# Fitting a helical minibinder to a Flavobacterium GIN domain

How can one binder suit a surface that mixes opposite charges, exposed hydrophobic groups and residues with hardly any side chain? This site, on a putative auto-transporter adhesin head GIN domain-containing protein from Flavobacterium, has lysine and arginine on its strands, and glutamate, phenylalanine, glycine and alanine in its loops. The binder has 85 residues and faces it with two helices.

Target sequence: MKKHIIAFSLFAVSIMSAQTSKSLGTISKVTGFDQIEIHLVPSNENKIELRGTNSEAVELITKDGELKVRMPFGKMLKGDAITATVYFKALEAVEANEGSLVTSDATLKSALFDIIAKEGGKVDIVVEASKINIKTSSGGVVTLGGKTQTIDAVSTAGGILNAINCETQQATVTVNAGGQIDIKAYDVVDAKARAGGNITIYGKPKQVNEKTIFGGNIIVRRDKS

Starting binder: MTPAERKKKYEEDLPELEEVLAELKGMFEIERRKFLQALQLSEDNGFDGPTFAHAQRMGSYVSIVFVEQVRTMQMYPELKALIAQ

In silico complex, binder last:
């Protein structure tokens, strides 16, 4: 009696701890959808581990080096209980759409790195690169730490970039129709606000070029280096 | 600002404003398609979270475009002639 109960309990624990693991081809970009949470982990192989309610329904689409992690049409926006761990050899880009979340505990390193957050998607990462390009829109949020030489960023229609913990030499930043950008730069900032929005500049840059078109605020903060 | 200076600034700024408005229009059209798809898939006749979220985003884009068009006409009276055509 007791031996059969113990064996049954061990079998159940093993089943509950199992994760779906799938090998991936070559990837250089990871894109999230449908409220799915994605954790990025540097590795010597490209693979994905899925867990959570409905995780068996997740669609994995790889094309041109982009991995899309999404729900099928019948389960759109129903990925809120799903966590995907993506192991990658090298990444150049991340994108979070439709309330998804992309994070990493590692510093992501590349010569060029692209970051996109749209439709309530969130990206929270640390990057070291020569150039970082960022786009946020429709309530998308990027929180960026690290360092680079150049940032090029656009935030539109309620998109948010918080890059005060990302040191750069040069920044070209644009807000359109209510976007928000916070950046830290040491040399040159070109800042443009079009049809509203806010840009806040830290870092005591040597030169700031400002332009506003139909409203918007550009603020240069000298008291926080 | 003189009327001549205001006209010159308007002529210089208009392409940039049109670019912003075109982007917002594109975002609205994408959201409209997603709204109609969510409505078609809804088992509750659109009374669900996904359908409502798309409708809310469509409404926000319309609000932004409308406010900017009104502000533009108030700041640049010369635009009234262009919009009327």
């Amino acid at each position: 009696m007791k031996k059969h109960i113990i064996a049954f309990s061990l079998f159940a624990v093993s089943i509950m701890s199992a994760q779906t693991s799938k090998s991936l081809g070559t990837i250089s970009k990871v894109t999230g959808f449908d409220q799915i949470e994605i954790h990025l982990v540097p590795s010597n192989e490209n693979k994905i581990e899925l867990r959570g309610t409905n995780s068996e329904a997740v669609e994995l689409i790889t094309k041109d080096g982009e991995l899309k992690v999404r729900m099928p049409f019948g389960k759109m926006l129903k990925g809120d209980a799903i966590t995907a761990t993506v192991y990658f050899k090298a990444l150049e880009a991340v994108e979070a759409n439709e309330g998804s979340l992309v994070t990493s505990d590692a510093t992501l390193k590349s010569a060029l790195f692209d970051i996109i957050a749209k439709e309530g998607g969130k990206v929270d990462i640390v990057v070291e690169a020569s150039k970082i390009n960022i786009k946020t829109s429709s309530g998308g949020v990027v929180t960026l730490g690290g360092k680079t030489q150049t940032i090029d960023a656009v935030s539109t229609a309620g998109g948010i970039l918080n890059a005060i913990n990302c040191e750069t030499q040069q920044a070209t930043v644009t807000v359109n129709a209510g976007g928000q950008i916070d950046i830290k730069a040491y040399d040159v900032v070109d800042a443009k606000a079009r049809a509203g929005g806010n840009i806040t500049i830290y870092g005591k840059p040597k030169q700031v070029n400002e332009k506003t078109i139909f409203g918007g605020n550009i603020i240069v903060r000298r008291d926080k280096s | 600002m003189t009327p001549a200076e205001r006209k010159k600034k308007y002529e210089e700024d208009l392409p940039e404003l049109e670019e912003v408005l075109a982007e917002l229009k594109g975002m609205f059209e994408i959201e409209r398609r997603k709204f109609l798809q969510a409505l078609q898939l809804s088992e509750d006749n659109g009374f669900d979270g996904p359908t409502f979220a798309h409708a809310q985003r469509m409404g926000s884009y319309v609000s932004i475009v409308f406010v900017e068009q009104v502000r533009t006409m108030q700041m640049y009276p010369e635009l009234k002639a262009l919009i009327a055509q």

All structures and binding outcomes here are computed predictions, not measurements. Each design is compared with the baseline, the best design so far. Residues belong to the binder unless marked as the target's.

## The hydrophobic loop and the acidic patch

Is L41V/P50V a poorer binder than the starting design? No, it is predicted to be equivalent, so the baseline stays. Valine 41 on helix 1 rests against target F73, as leucine did, and valine 50 on helix 2 takes over proline's contact with target L77. Both contacts stay hydrophobic, which may explain the tie.

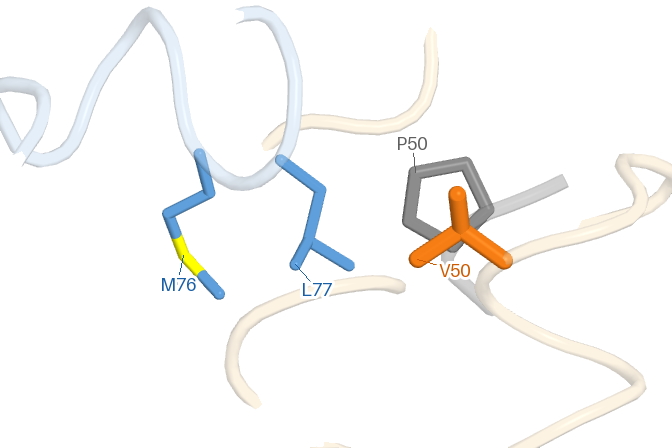
P50V near target M76 and L77, with the old side chain gray, the new one orange and target residues blue. Dashes in these pictures mark polar contacts in a single prediction; the description keeps to bonds found in a majority of the models.

Is I30K/K34I worth pursuing? Yes, it is predicted to bind far better and becomes the baseline. On helix 1, K30 forms a salt bridge with target E119, which isoleucine only grazed, though it also approaches positive target K118. I34 gives up lysine's bridges to target E98 and E119. The binder shifts, and E31 gains a hydrogen bond to target S138. Neither mutation can be credited alone.

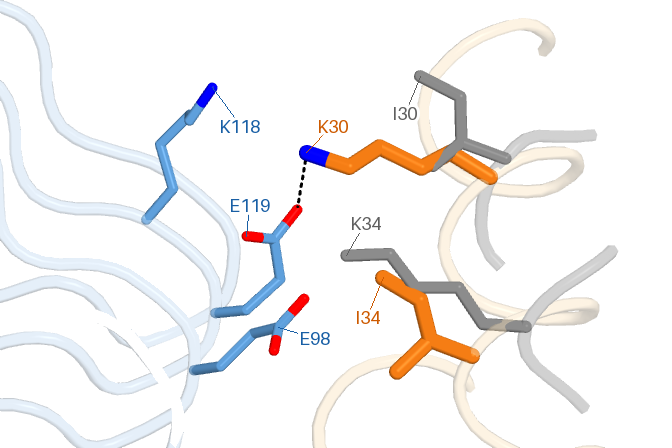
I30K/K34I with target E98, K118 and E119.

Is I34K/P50V an upgrade on this new baseline? No, it is a large predicted downgrade. K34 recovers its salt bridges and V50 meets target L77, but the binder moves, breaking the hydrogen bonds from E23 to target T156 and from E31 to target S138. Those losses may outweigh the local gains.

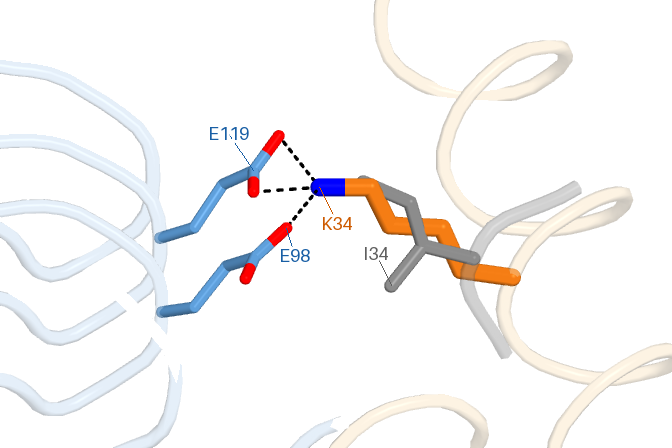
I34K with target E98 and E119.

With I34N/P50T as the only difference, would binding stay the same? No, it is expected to fall sharply. N34 finds no steady partner, while T50 hydrogen-bonds to the backbone of target M76. The E23 and E31 hydrogen bonds vanish again, suggesting that a new bond at this loop does not replace them.

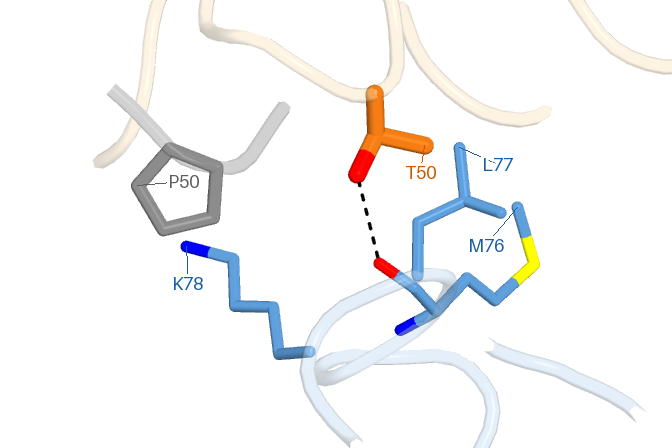
P50T with target M76, L77 and K78, the old binder laid onto the new pose.

## The ends of the interface

Is Y10I/L41T a poorer binder than the baseline? Yes, far poorer in the prediction. I10 loses tyrosine's contact with target F214. At the other end, leucine 41 lay against target G74 and M76, whereas threonine only brushes target F73. The binder shifts, perhaps because smaller side chains cover these hydrophobic surfaces less well.

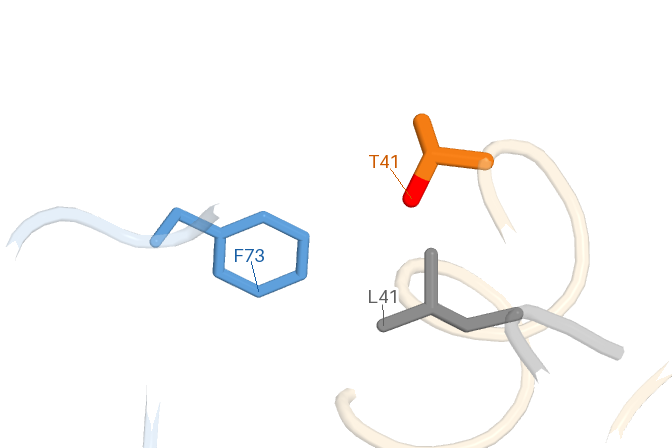
L41T with target F73, the old binder laid onto the new pose.

Is D13F/R57Q worth pursuing? Not for binding, which is predicted to be about unchanged. F13 touches target I213 and F214, as aspartate did. Q57 loses arginine's hydrogen bond to target Q35, but H54 forms one instead, possibly compensating.

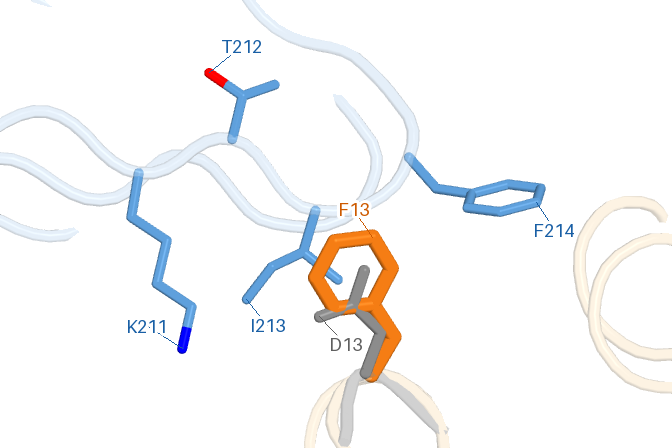
D13F with target K211, T212, I213 and F214.

Is L41T/R57L an upgrade? No, it is a predicted downgrade. T41 still reaches the hydrophobic loop at target F73 and G74, but leucine 57 cannot supply arginine's hydrogen bond to target Q35. The pose shifts, and H54 leaves target M76. Either mutation could be responsible.

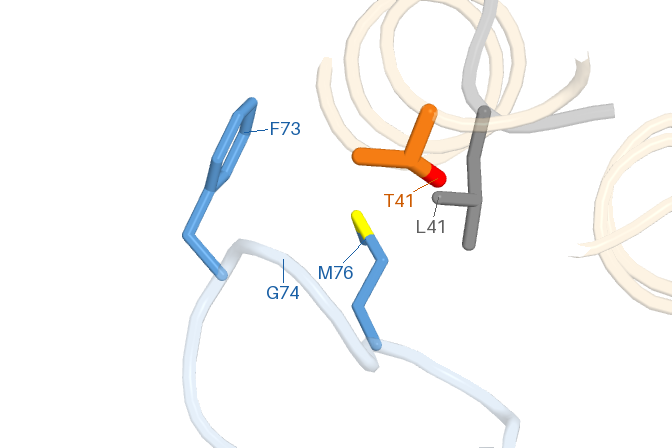
L41T with target F73, G74 and M76.

## The basic strands and the central loops

Would binding hold steady with only E16L/L17F changed? No, the predicted drop is large. On helix 1, L16 keeps contact with target I213 but forfeits glutamate's salt bridges to target K192 and R194. Residue 17 trades target F214 for target A195. Lost charge pairing is a plausible cost, as is the bulkier ring.

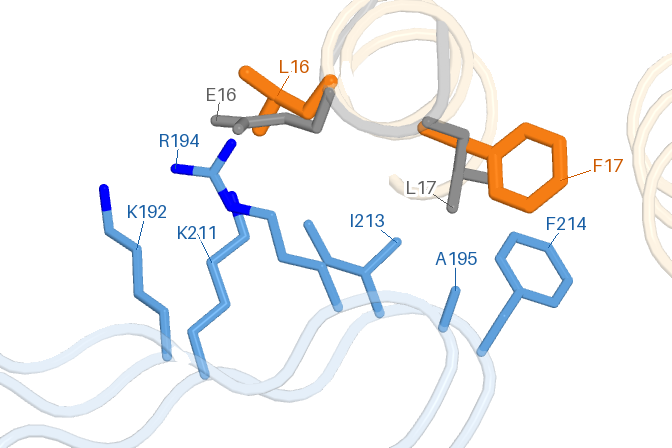
E16L/L17F with target K192, R194, A195, I213 and F214.

Is E16H/V62L a poorer binder? No, it is modelled as equivalent. H16 lacks the salt bridges but hydrogen-bonds to target R194 and still lies against target I213, so a polar bond may be enough here. Residue 62 has no steady target contact as valine or leucine.

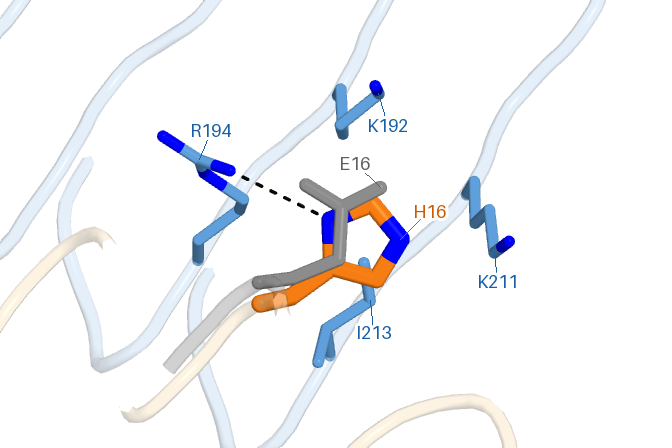
E16H with target K192, R194, K211 and I213.

Is F28P/V62P worth pursuing? No, predicted binding is far worse. Neither original residue holds a steady contact with the target, yet the mutant cannot be placed reliably. Proline lacks the backbone hydrogen that a helix needs, so putting one inside each helix probably damages the fold.

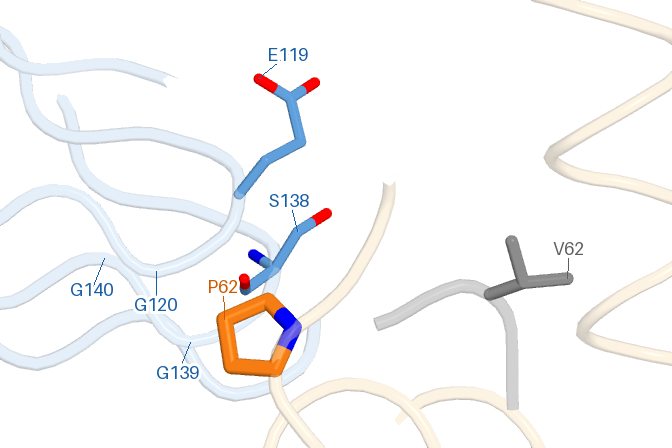
V62P laid onto the earlier design's pose, with target E119, G120, S138 and G139.

Is E16Q/E31K an upgrade? No, it is a computed downgrade. Q16 keeps its packing but loses both salt bridges. K31 turns a like-charge encounter with target E119 into a salt bridge, yet gives up the hydrogen bond to target S138, and K30 loses its own bridge. Relieving an apparent repulsion can come with costs nearby.

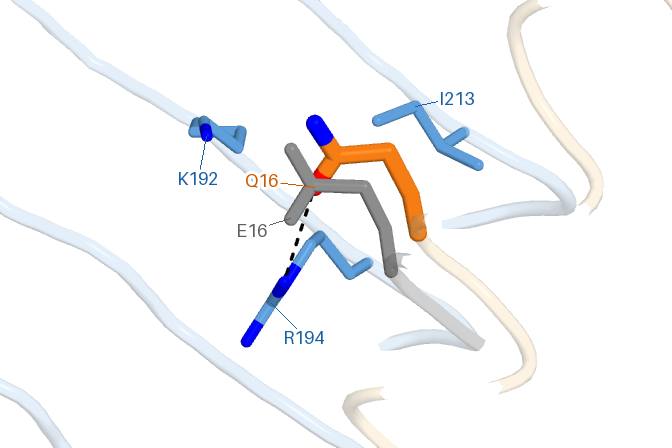
E16Q with target K192, R194 and I213.

If E16W/M27Q were the only difference, would binding stay the same? No, it is predicted to fall steeply. W16 lies against target R194 and I213 without any salt bridge, while Q27, like methionine, merely skims the surface around target S138. Bulk at 16 seems a poor substitute for polar bonding, although M27Q may contribute.

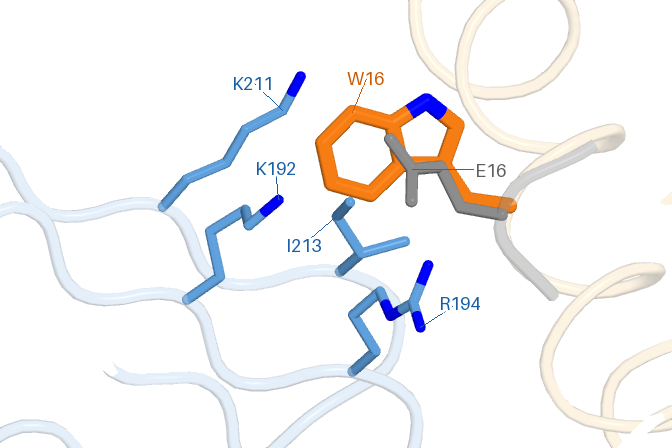
E16W with target K192, R194, K211 and I213.

## Helix 2 and its neighbours on helix 1

Is L17V/E68L a poorer binder? Yes, it is predicted to be much poorer. V17 still touches target F214, but residue 68 leaves target A157 and A177 for target A195 and F214. The binder shifts and E31 loses its hydrogen bond, so the new hydrophobic contacts may come at the expense of the central fit.

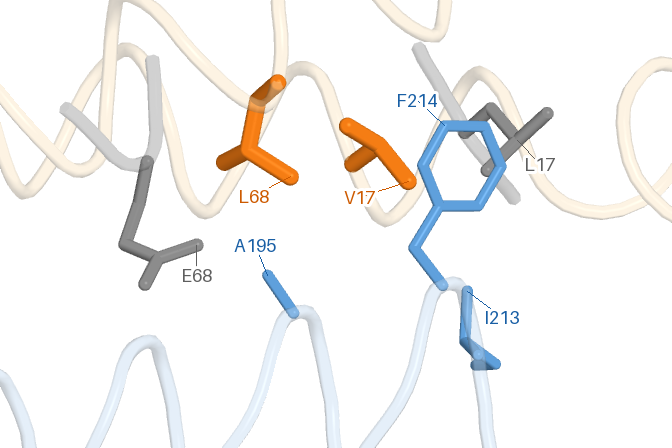
L17V/E68L with target A195, I213 and F214, the old binder laid onto the new pose.

Is T51I/Y61Q worth pursuing? No, it is expected to bind far worse. I51 gains a contact with target K78, but Q61 only grazes target E119, G120 and S138, which tyrosine covered. A broad ring plausibly suits these loops, where glycine leaves the backbone exposed.

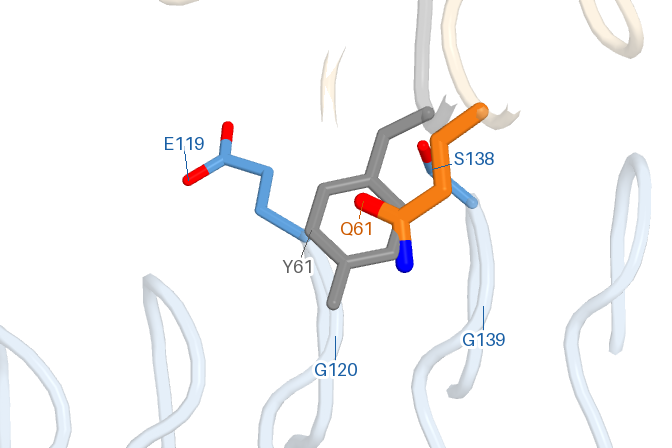
Y61Q with target E119, G120, S138 and G139.

Is E16H/E68Q an upgrade? No, the prediction is a sideways move. H16 again hydrogen-bonds to target R194, and Q68 keeps contact with target A177 while leaving target A157. Neither position appears to require a negative charge.

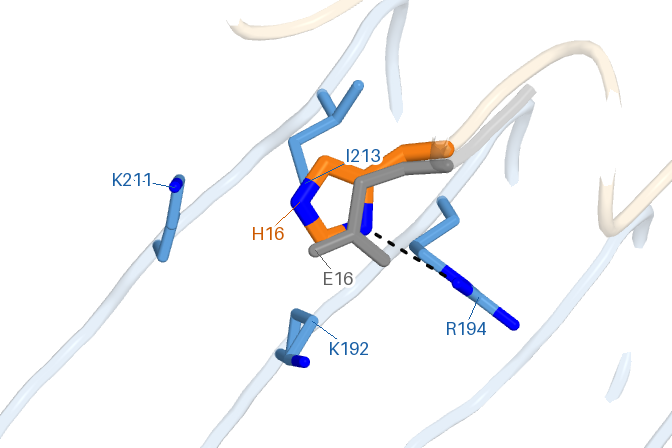
E16H beside target K192, R194, K211 and I213.

Would D13M/I34K leave binding the same? No, predicted binding increases, and this becomes the baseline. M13 lies against target I213, where aspartate touched both target I213 and F214. K34 regains its bridges to target E98 and E119 as K30 loses its own. Methionine may suit the hydrophobic surface, but designs with phenylalanine at 13 or restored K34 brought no gain earlier, so the benefit may depend on the combination.

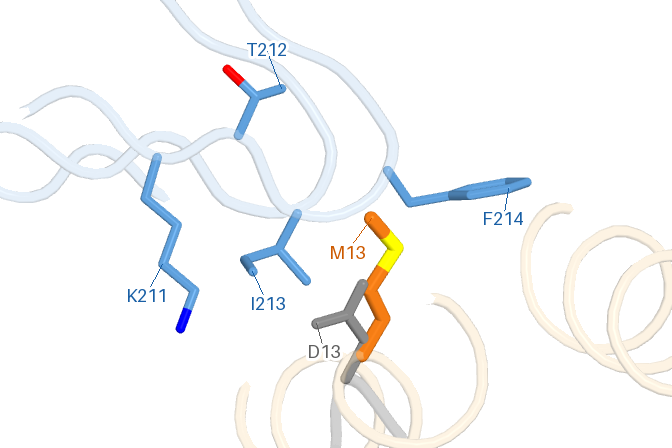
D13M with target K211, T212, I213 and F214.

Is V65K/R71M a poorer binder than this baseline? Yes, by a wide predicted margin. K65 hydrogen-bonds to target S138 and presses on target A157, both of which valine only brushed. M71 loses arginine's light touch on target A177 and G178, and R57 loses its hydrogen bond. A long, charged side chain may be hard to accommodate at 65.

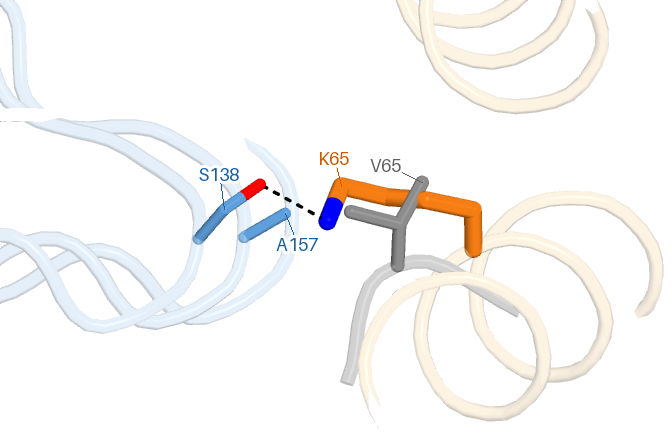
V65K with target S138 and A157.

Is K30D/T72Y worth pursuing? No, modelled binding is far worse. D30 swaps lysine's proximity to positive target K118 for a negative charge beside target E119, which E31 already approaches. Y72 makes fuller contact with target A195, while M75 loses its contact there. Crowded negative charges and the larger ring are both possible causes.

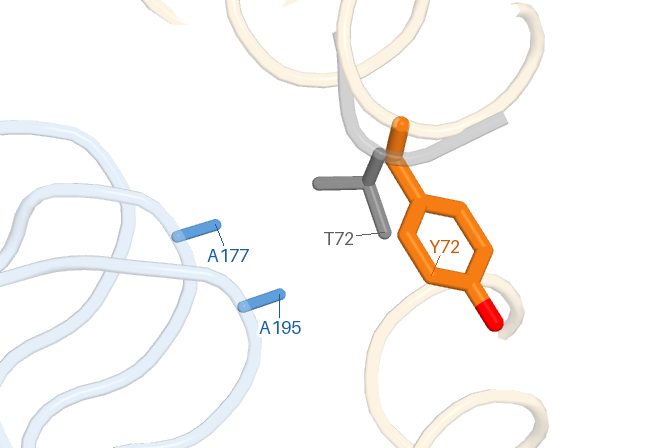
T72Y with target A177 and A195.

## The whole interface

The best design is the baseline produced by D13M/I34K, predicted to bind far better than the start, with a confidently modelled interface. Because position 34 returns to lysine, its net mutations are D13M/I30K.

Final binder: MTPAERKKKYEEMLPELEEVLAELKGMFEKERRKFLQALQLSEDNGFDGPTFAHAQRMGSYVSIVFVEQVRTMQMYPELKALIAQ

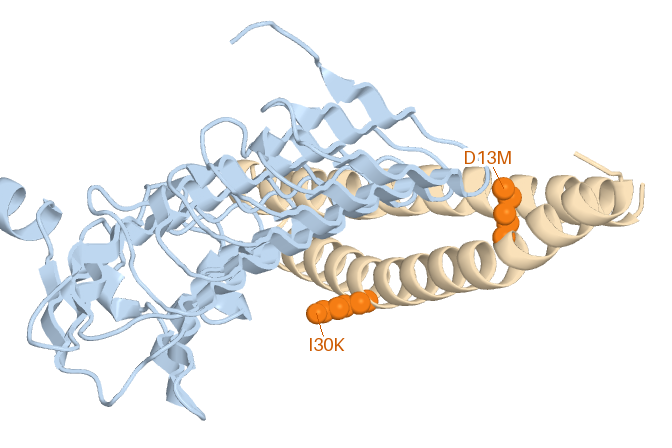
The final complex, with the target pale blue, the binder pale orange and side chains that differ from the start as orange spheres.

Since every design changes a pair of residues, preferences at single positions are inferences. On helix 1, the predictions favor glutamate or histidine at 16, bonding to target R194, along with hydrogen bonds from E23 to target T156 and from E31 to target S138. They favor lysines at 30 and 34 near the acidic patch when combined with methionine at 13 against target I213. Leucines at 17 and 41 are worth keeping.

On helix 2, they favor an aromatic ring at 61 over target E119 and G120, a hydrogen-bond partner for target Q35 such as R57, compact residues at 65 and 72, and glutamate or glutamine at 68. In the final model, M75, L79 and L82 give target F214 a hydrophobic cover.

The predictions argue against prolines inside the helices, hydrophobic replacements at 16 or 68, aspartate at 30, and new local contacts gained at the cost of the central hydrogen bonds.